Mutations in a minibinder against a Flavobacteriaceae DUF6985 domain-containing protein

Target sequence: MEGEIYLSSWNEFENKKSDFLFEYSIGGDSILETEEIKTYQHKANEYLIKNEEGIKNEILNALVIKYPEIQDIYDFEPDEKKELMPDVIDPNDFKKLIELIRIHFLNIKKDDIGYIGFEFDCKWDIEHGLGIMIHKNRIIKIGGADTSFMEWIAEEDLLNEE

Starting binder sequence: MSEEKRISMAVHKNSNGTYTVRIAIREEYLEEVAEKVEEILENGGVIELGGFKFKVRLGPDGILVTIRAPDAELAKEAIEELLELLR

The predicted pose of the binder on its target:
């Protein structure tokens, strides 16, 4: 069985074909032995599908807020900045700067629902990319692409809960 | 404490039936394997172990290793080879 997922809001945002499928991964190596996706990974998928547009909006809005901080880190010269990291005011400005590549269903849960990672290519860092970890509709961390599946980030989130 | 808490794995089944495994190794673990990693990166970030090709790159939060294997059994073997190297 192929590891692909249908995300209609992301298809529309990226102007993909209406039946385009994104790759997904399953956290942990036990899937190689049992081919069993954990219940909390299934629930994470169900939540994502039911709330896809709202989650997309949360991600893009969080990125709009984080983006100036990222611009400061890269500190491109003006001509390069215009091309690689132009100013962003609106979530739709990201259509030209990022591309969703893969969804990670992590092998760690909170309240019986797994964490999810979103992995993007981005124009300003083709080597490291962009990654965003979430739980349900809450943004946990924005970083390089690997942030999207580093399960210790989710463990740290759990430790900070009351 | 287990090595798995310092390693995160993501498994993807490709449409042609092959598997891609991405393994992130936490920054805290880097000191223990720094010499091996440095040597691999100097050779273009590619290493072969037990007939498996591993792509290795340094990220801001640790090391990323990517494995591509023809099936689930070979993917498991490649993971075991990598973990043995990192001991």
């Amino acid at each position: 069985m192929e590891g692909e997922i249908y995300l209609s809001s992301w298809n529309e945002f990226e102007n993909k074909k209406s039946d385009f499928l994104f790759e997904y991964s399953i956290g942990g190596d036990s899937i190689l032995e049992t081919e069993e996706i954990k219940t909390y990974q299934h629930k994470a998928n169900e939540y994502l599908i039911k709330n896809e547009e709202g989650i997309k909006n949360e991600i893009l809005n969080a990125l709009v807020i984080k983006y100036p901080e990222i611009q400061d880190i890269y500190d491109f010269e003006p001509d390069e900045k215009k091309e690689l990291m132009p100013d962003v005011i609106d979530p739709n400005d990201f259509k030209k700067l990022i591309e969703l590549i893969r969804i990670h269903f992590l092998n760690i849960k909170k309240d019986d629902i797994g964490y999810i990672g979103f992995e993007f290519d981005c124009k300003w860092d083709i080597e490291h990319g962009l990654g965003i970890m979430i739980h349900k509709n809450r943004i946990i961390k924005i970083g390089g692409a690997d942030t999207s599946f580093m399960e210790w980030i989710a463990e740290e989130d759990l430790l900070n809960e009351e | 404490m287990s090595e798995e808490k310092r390693i995160s794995m993501a498994v993807h089944k490709n449409s042609n039936g092959t598997y891609t495994v991405r393994i992130a190794i936490r920054e805290e673990y880097l000191e223990e394997v720094a010499e091996k990693v440095e040597e691999i990166l100097e050779n273009g970030g590619v290493i072969e172990l037990g007939g498996f090709k591993f792509k290795v790159r340094l990220g801001p939060d640790g090391i990323l290793v990517t494995i591509r294997a023809p099936d689930a059994e070979l993917a498991k073997e490649a993971i075991e080879e990598l973990l043995e190297l990192l001991r």

All structures and binding changes described here were computed predictions, not laboratory measurements.

Variant 1. The starting binder, as baseline, received A24S, I25V and I79A. On its second strand, A24 lay against target F149 and W152, and I25 grazed W152; I79, in the third helix, brushed target D29 and L32. With these mutations, predicted binding was greatly reduced, and no reliable complex emerged. A hydroxyl may have suited the aromatic patch poorly, or trimming two isoleucines may have loosened the binder's core.

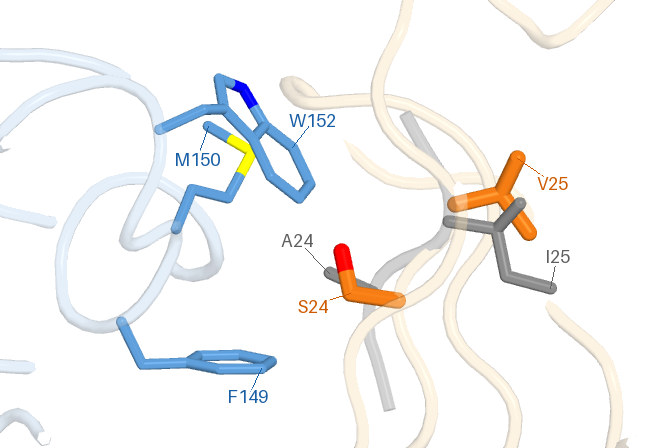
A24S and I25V on the baseline pose near target F149, M150 and W152, with old side chains gray, new ones orange and target residues blue. The close-ups each come from a single predicted structure, whose polar contacts are dashed; only those that persist from model to model count as bonds in the text.

Variant 2. The mutations were S8K, H12F and L64H. First-strand S8 hydrogen-bonded to the backbone of target F149 and E151, and H12 to that of target Y24; fifth-strand L64 contacted target D146 and F149. The set sharply weakened predicted binding and left the binder's placement uncertain. Neither lysine nor phenylalanine would readily reproduce the polar contacts of the residue it replaced, a possible cause.

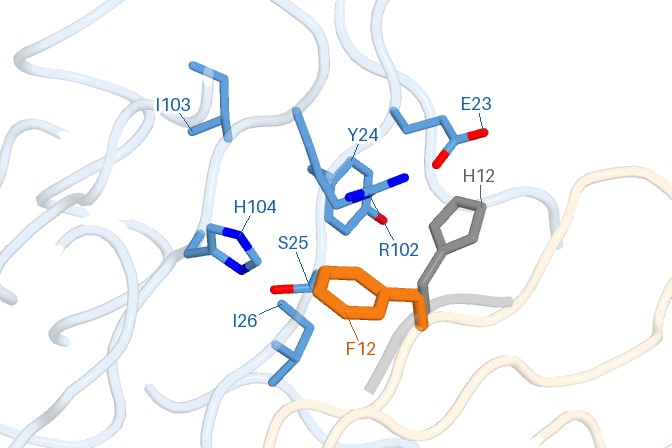
H12F on the baseline pose, with target E23 to I26 and R102 to H104.

Variant 3. S8N came with R57I and L58R on the fourth strand, where R57 formed a salt bridge with target D146 and L58 skimmed target H128. This variant was predicted to bind far less strongly than the baseline. The pose shifted: N8 touched only target W152, I57 met E127 and H128, and R58 made a backbone hydrogen bond to H128. Binder M9 lost its backbone pairing with target G28. These new contacts apparently could not replace the lost anchors.

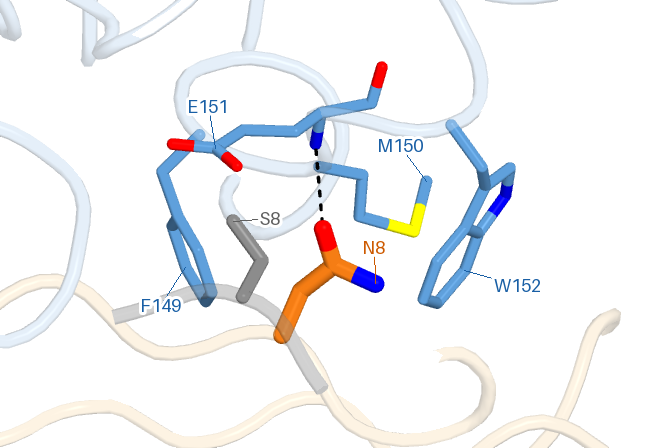
S8N beside target F149, M150, E151 and W152.

Variant 4. A24D, R26K and L64Q altered the residues around target F149 and W152, including second-strand R26, which rested on W152 and paired with target E156. Against the target, the variant performed far worse in prediction, with no dependable pose. Burying an aspartate against two aromatic rings was a plausible cost, though the mutations were not separated.

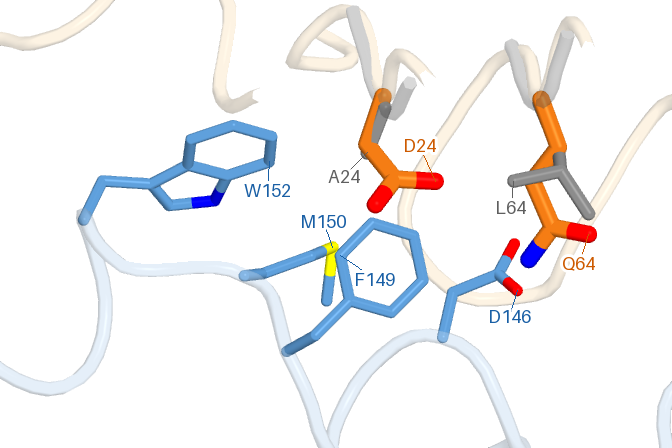
L64Q and A24D on the baseline pose, near target D146, F149, M150 and W152.

Variant 5. S8V and R26I replaced the two polar residues beside target W152, while P60T changed a loop residue touching target H128. Per the model, binding moved steeply downward, and the complex was unresolved. Valine could not supply serine's side-chain hydrogen bonds, nor isoleucine the salt bridge to target E156, which may have explained the fall.

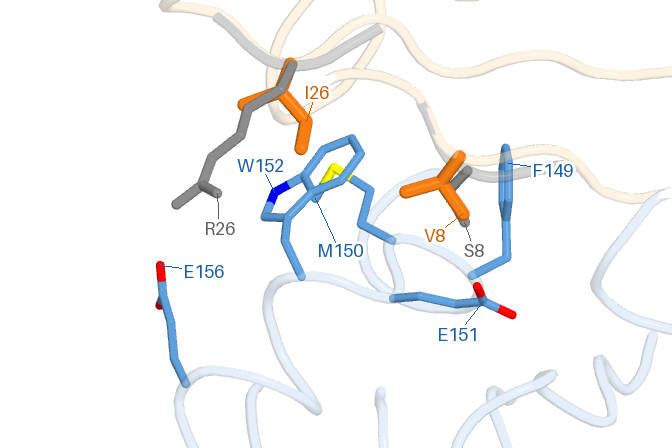
S8V and R26I on the baseline pose, with target F149 to W152 and E156.

Variant 6. The mutations were A10Y, K13Q and L58E. On the first strand, A10 touched target F149 and K13 paired with the backbone of target G3; L58 lay at the edge of target H128. With these applied, predicted binding was much reduced. Y10 hydrogen-bonded to target R102 and E119, Q13 made a backbone hydrogen bond to E2, and E58 remained peripheral. However, binder M9 and V11 lost their backbone pairing with target G28 and I26, suggesting that the bulky ring pried the strands apart.

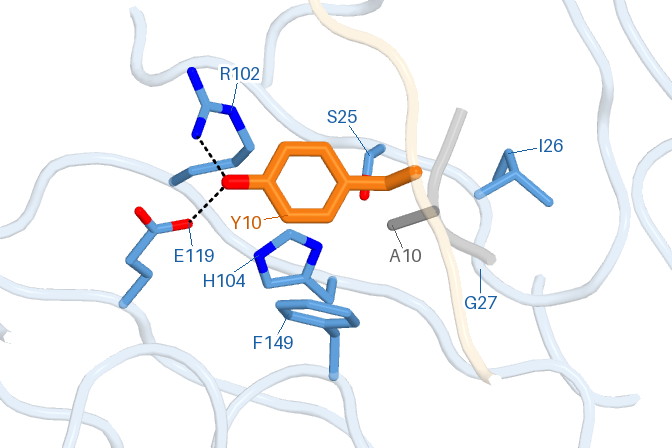
A10Y among target S25, I26, G27, R102, H104, E119 and F149.

Variant 7. E4L, Y19R and K36M were introduced. E4, in the N-terminal loop, and K36, in the second helix, had no persistent target contact; second-strand Y19 leaned on target L32. The set strengthened predicted binding, and all three mutations entered the baseline. L4 settled against target E155 and E156, R19 formed a salt bridge with E35, and M36 stayed off the interface. Binder K5 also gained a salt bridge to target D29. Removing a negative charge and adding an arginine probably suited these acidic surfaces, although no mutation could be credited alone.

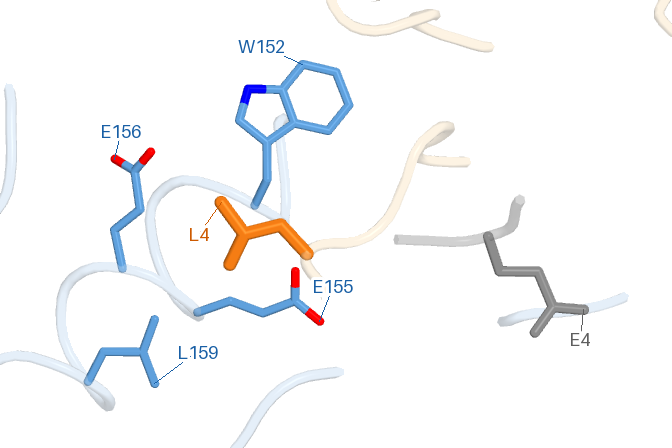
E4L near target W152, E155, E156 and L159, with the old binder laid onto the new pose.

Variant 8. K5Q, R22K and I23P came next. Loop residue K5 bridged to target D29 and E151. On the second strand, R22 lay against target F149 and the like-charged R102, while I23 grazed F149. The variant was predicted to bind much less strongly than the baseline and had no trustworthy pose. Glutamine removed the charge behind the salt bridges, and proline, lacking a backbone NH, may have disrupted the binder's sheet.

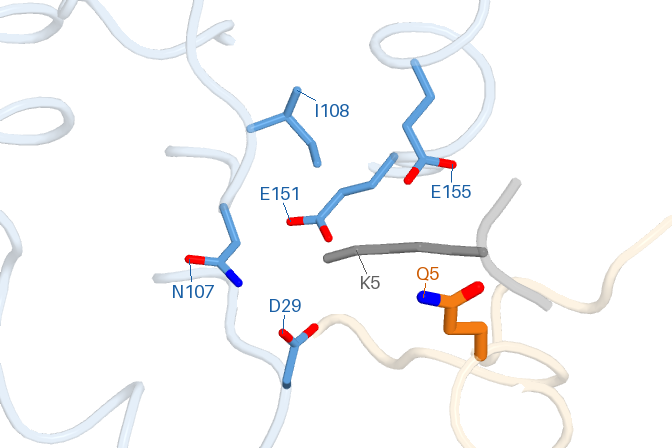
K5Q on the baseline pose, with target D29, N107, I108, E151 and E155.

Variant 9. L4E and R19Y restored the starting residues at positions touching target E155, E156 and E35, and P60I replaced the proline beside target H128. In prediction, the variant performed on par with the baseline, which was retained. E4 left the interface and Y19 returned to target L32, while I60 contacted H128 and G144 and made a backbone hydrogen bond to D146. Gains at position 60 may have offset the reversions, or the reversions may have mattered little.

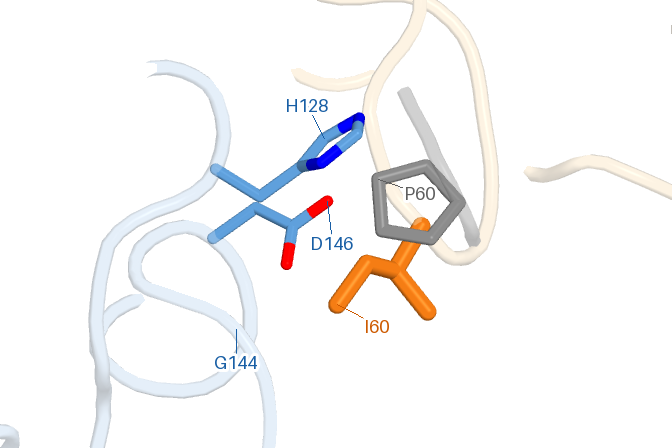
P60I with target H128, G144 and D146.

Variant 10. K5E, R22N and R26L removed three positive charges from the binder, beside target D29 and E151, F149 and R102, and W152 respectively. Per the model, binding dropped a long way, with no credible complex. Glutamate at position 5 would have faced two target carboxylates, making repulsion a likely contributor.

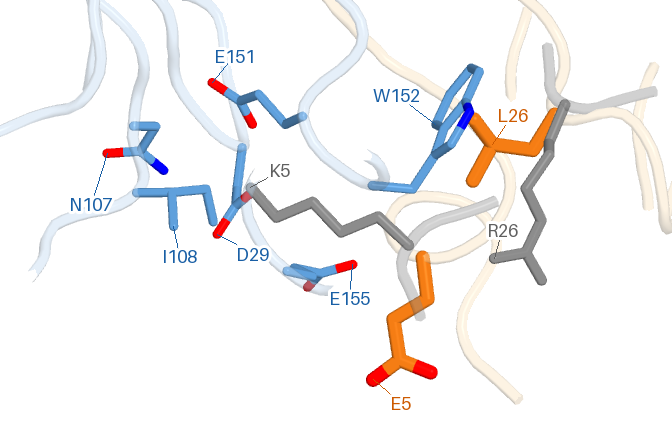
K5E and R26L on the baseline pose, near target D29, N107, I108, E151, W152 and E155.

Variant 11. The mutations were R6Q, P60V and L64Q. Loop residue R6 only brushed target W152, P60 touched H128, and L64 touched D146. With these applied, predicted binding was enhanced, and the variant became the baseline. Q6 remained marginal and Q64 lay against target F149. V60 contacted target G144, D146 and M150 and, like I60 earlier, made a backbone hydrogen bond to D146. Replacing proline freed a backbone NH, which may have helped, though P60T had been part of a losing set. L64Q, also present in variant 4, was evidently tolerable here.

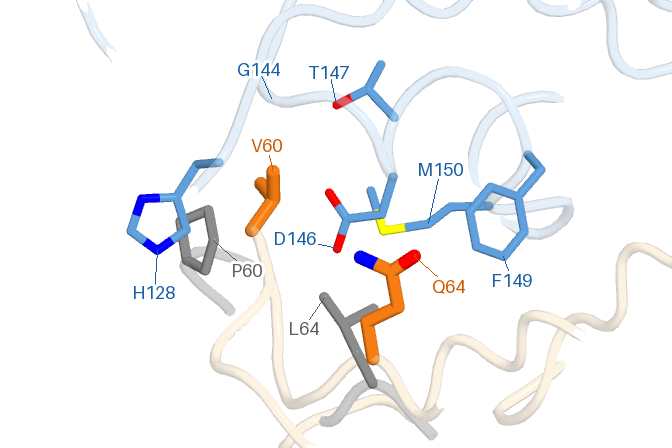
P60V and L64Q with target H128, G144, D146, T147, F149 and M150.

Variant 12. L4H, K13L and A24I changed binder residues that lay, respectively, against target E155 and E156, loosely near its N-terminus, and against F149 and W152. The set greatly weakened predicted binding. H4 only skimmed target E155, L13 paired with the backbone of G3, and I24 extended its reach to D146 and M150. Yet binder S8 lost its hydrogen bond to target F149, and K5 its links to D29 and N107. The larger residue at position 24 may have displaced these neighbouring anchors.

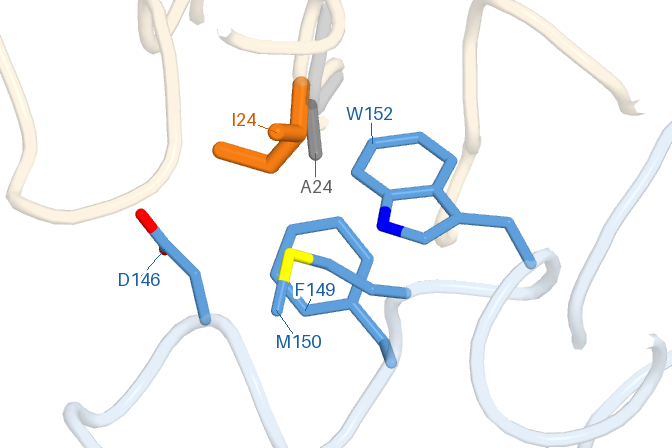
A24I against target D146, F149, M150 and W152.

Variant 13. H12R was combined with I23V and R26V. H12 hydrogen-bonded to the backbone of target G3 and Y24, I23 grazed F149, and R26 covered W152. The variant was predicted to bind far less strongly, and its position could not be established. Arginine may have been too long for the histidine's site, and valine too short to cover the tryptophan.

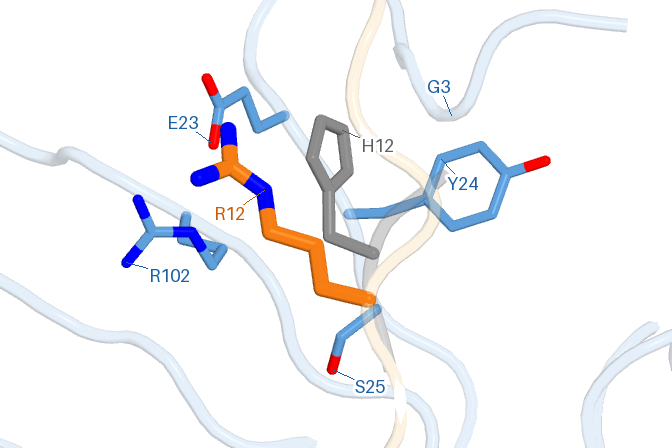
H12R on the baseline pose, with target G3, E23, Y24, S25 and R102.

Variant 14. A24S and I25F, beside target F149 and W152, accompanied A75K, a third-helix position in contact with target I31. Against the target, the variant performed far worse in prediction and yielded no reliable structure of the complex. Both alanines had faced hydrophobic side chains, where polar replacements would probably be costly; phenylalanine may also have crowded the binder's core.

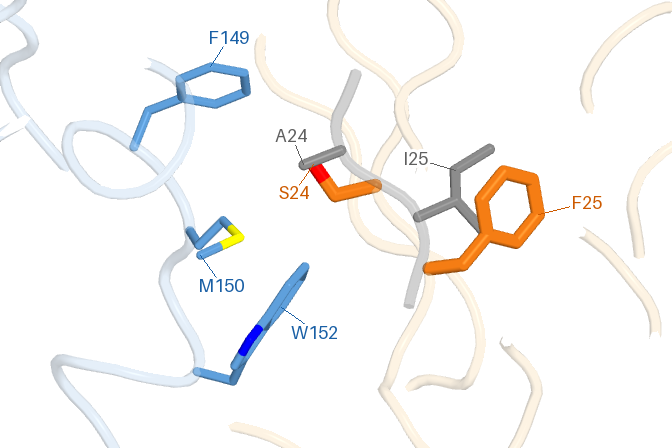
A24S and I25F on the baseline pose, near target F149, M150 and W152.

Variant 15. S8K, A10W and R22L altered three binder residues that engaged target F149; R22 by then also bridged to target E119. Per the model, binding moved sharply downward. In a shifted pose, K8 paired with target E155, W10 lay on E151 and L22 on M150, while binder L4 lost its contacts with target E155 and E156. As in variant 6, a large ring at position 10 seemed incompatible with the close fit.

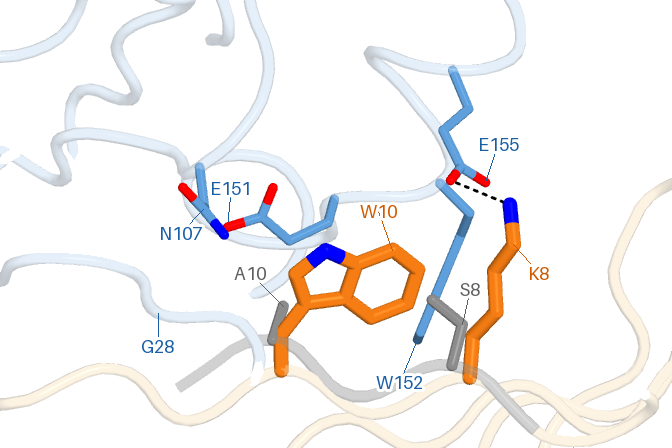
S8K and A10W near target G28, N107, E151, W152 and E155, with the old binder laid onto the new pose.

Variant 16. I7V, V11M and H12L all fell on the first strand. I7 brushed target W152, V11 paired with the backbone of I26 and touched T34, and H12 bonded to G3 and Y24. With these applied, predicted binding was heavily reduced. V7 stayed marginal, and M11 kept the pairing and added target I31. L12 touched target E23 and Y24 without hydrogen-bonding, and binder S8 lost its bond to target F149. Added hydrophobic contact apparently did not repay the lost polar bonds.

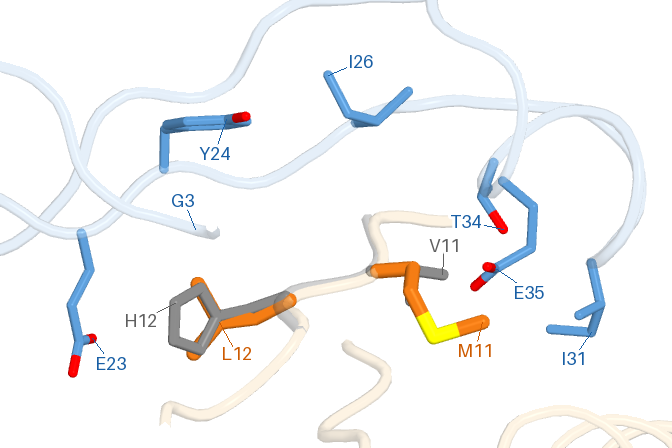
V11M and H12L with target G3, E23, Y24, I26, I31, T34 and E35.

Variant 17. The mutations were R19T, I23V and L58F. R19 held the salt bridge to target E35, while I23 and L58 only skirted target F149 and H128. The set markedly weakened predicted binding. T19 made no lasting contact, V23 and F58 stayed peripheral, and binder K5 lost its links to target D29 and N107. Since variant 9 gave up the E35 bridge without a net loss, these contacts did not fully explain so large a drop.

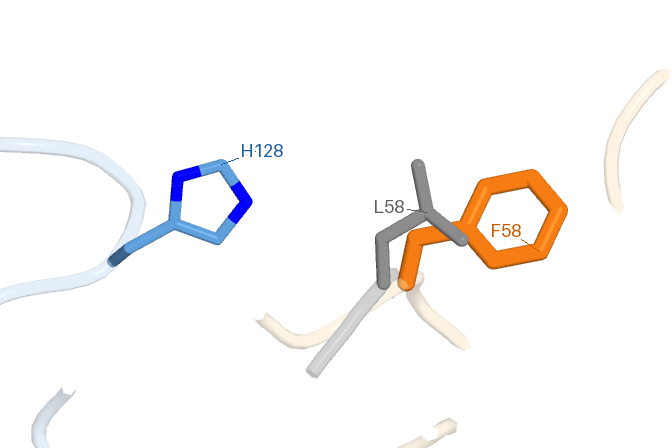
L58F beside target H128.

Variant 18. K5L, H12N and L58A were introduced. K5 bridged to target D29 and E151 and hydrogen-bonded to N107, H12 bonded to G3 and Y24, and L58 grazed H128. The variant was predicted to bind less strongly than the baseline and was set aside. L5 lost those polar links but stayed against target E151 and E155, N12 kept the bond to Y24 but not G3, and A58 remained marginal. Binder R22 lost its bridge to target E119. Partial preservation of the contacts may have kept the loss moderate.

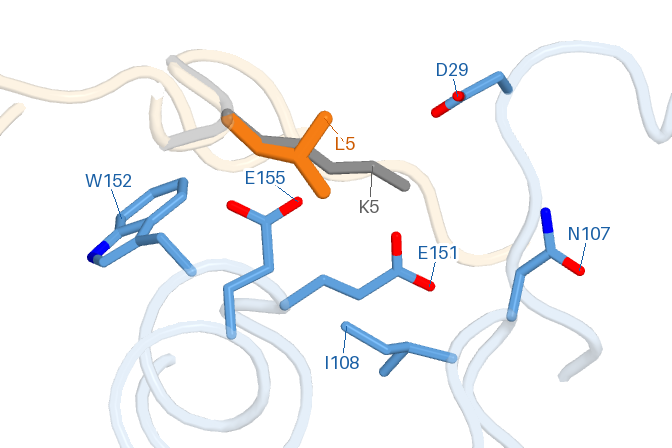
K5L with target D29, N107, I108, E151, W152 and E155.

The best design overall was variant 11, carrying E4L, R6Q, Y19R, K36M, P60V and L64Q. It was predicted to bind far better than the starting binder, with a confidently modelled interface.

Final binder sequence: MSELKQISMAVHKNSNGTRTVRIAIREEYLEEVAEMVEEILENGGVIELGGFKFKVRLGVDGIQVTIRAPDAELAKEAIEELLELLR

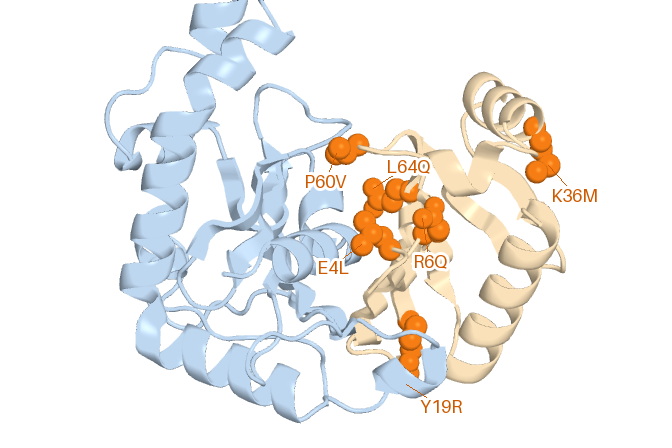
The final complex, with the target pale blue, the binder pale orange and side chains that differ from the start as orange spheres.

The predictions favored a binder whose first strand lay closely along the target, with V11 paired to the backbone of target I26 and H12 hydrogen-bonded to target G3 and Y24. Around target F149 and W152, they favored small binder residues: serine at 8 for its hydrogen bonds, and alanine at 10 and 24. Arginines at binder 22 and 26 flanked these, reaching target E119 and W152. Every variant that changed one of these five positions fared far worse, although each carried other mutations too.

At the edges, the favored binder offered lysine at 5 to target D29 and E151, and nonpolar surface from M9, V21, A75 and I79 to target I31. Leucine at 4, arginine at 19 and valine at 60, the last with a backbone hydrogen bond to target D146, belonged to the improving sets, though none was tested alone. The predictions argued against bulky residues at binder 8, 10 and 24, acidic residues facing the target's carboxylates or aromatic patch, proline within the binder's sheet, and extra side-chain contact gained at the expense of hydrogen bonds to the target's backbone.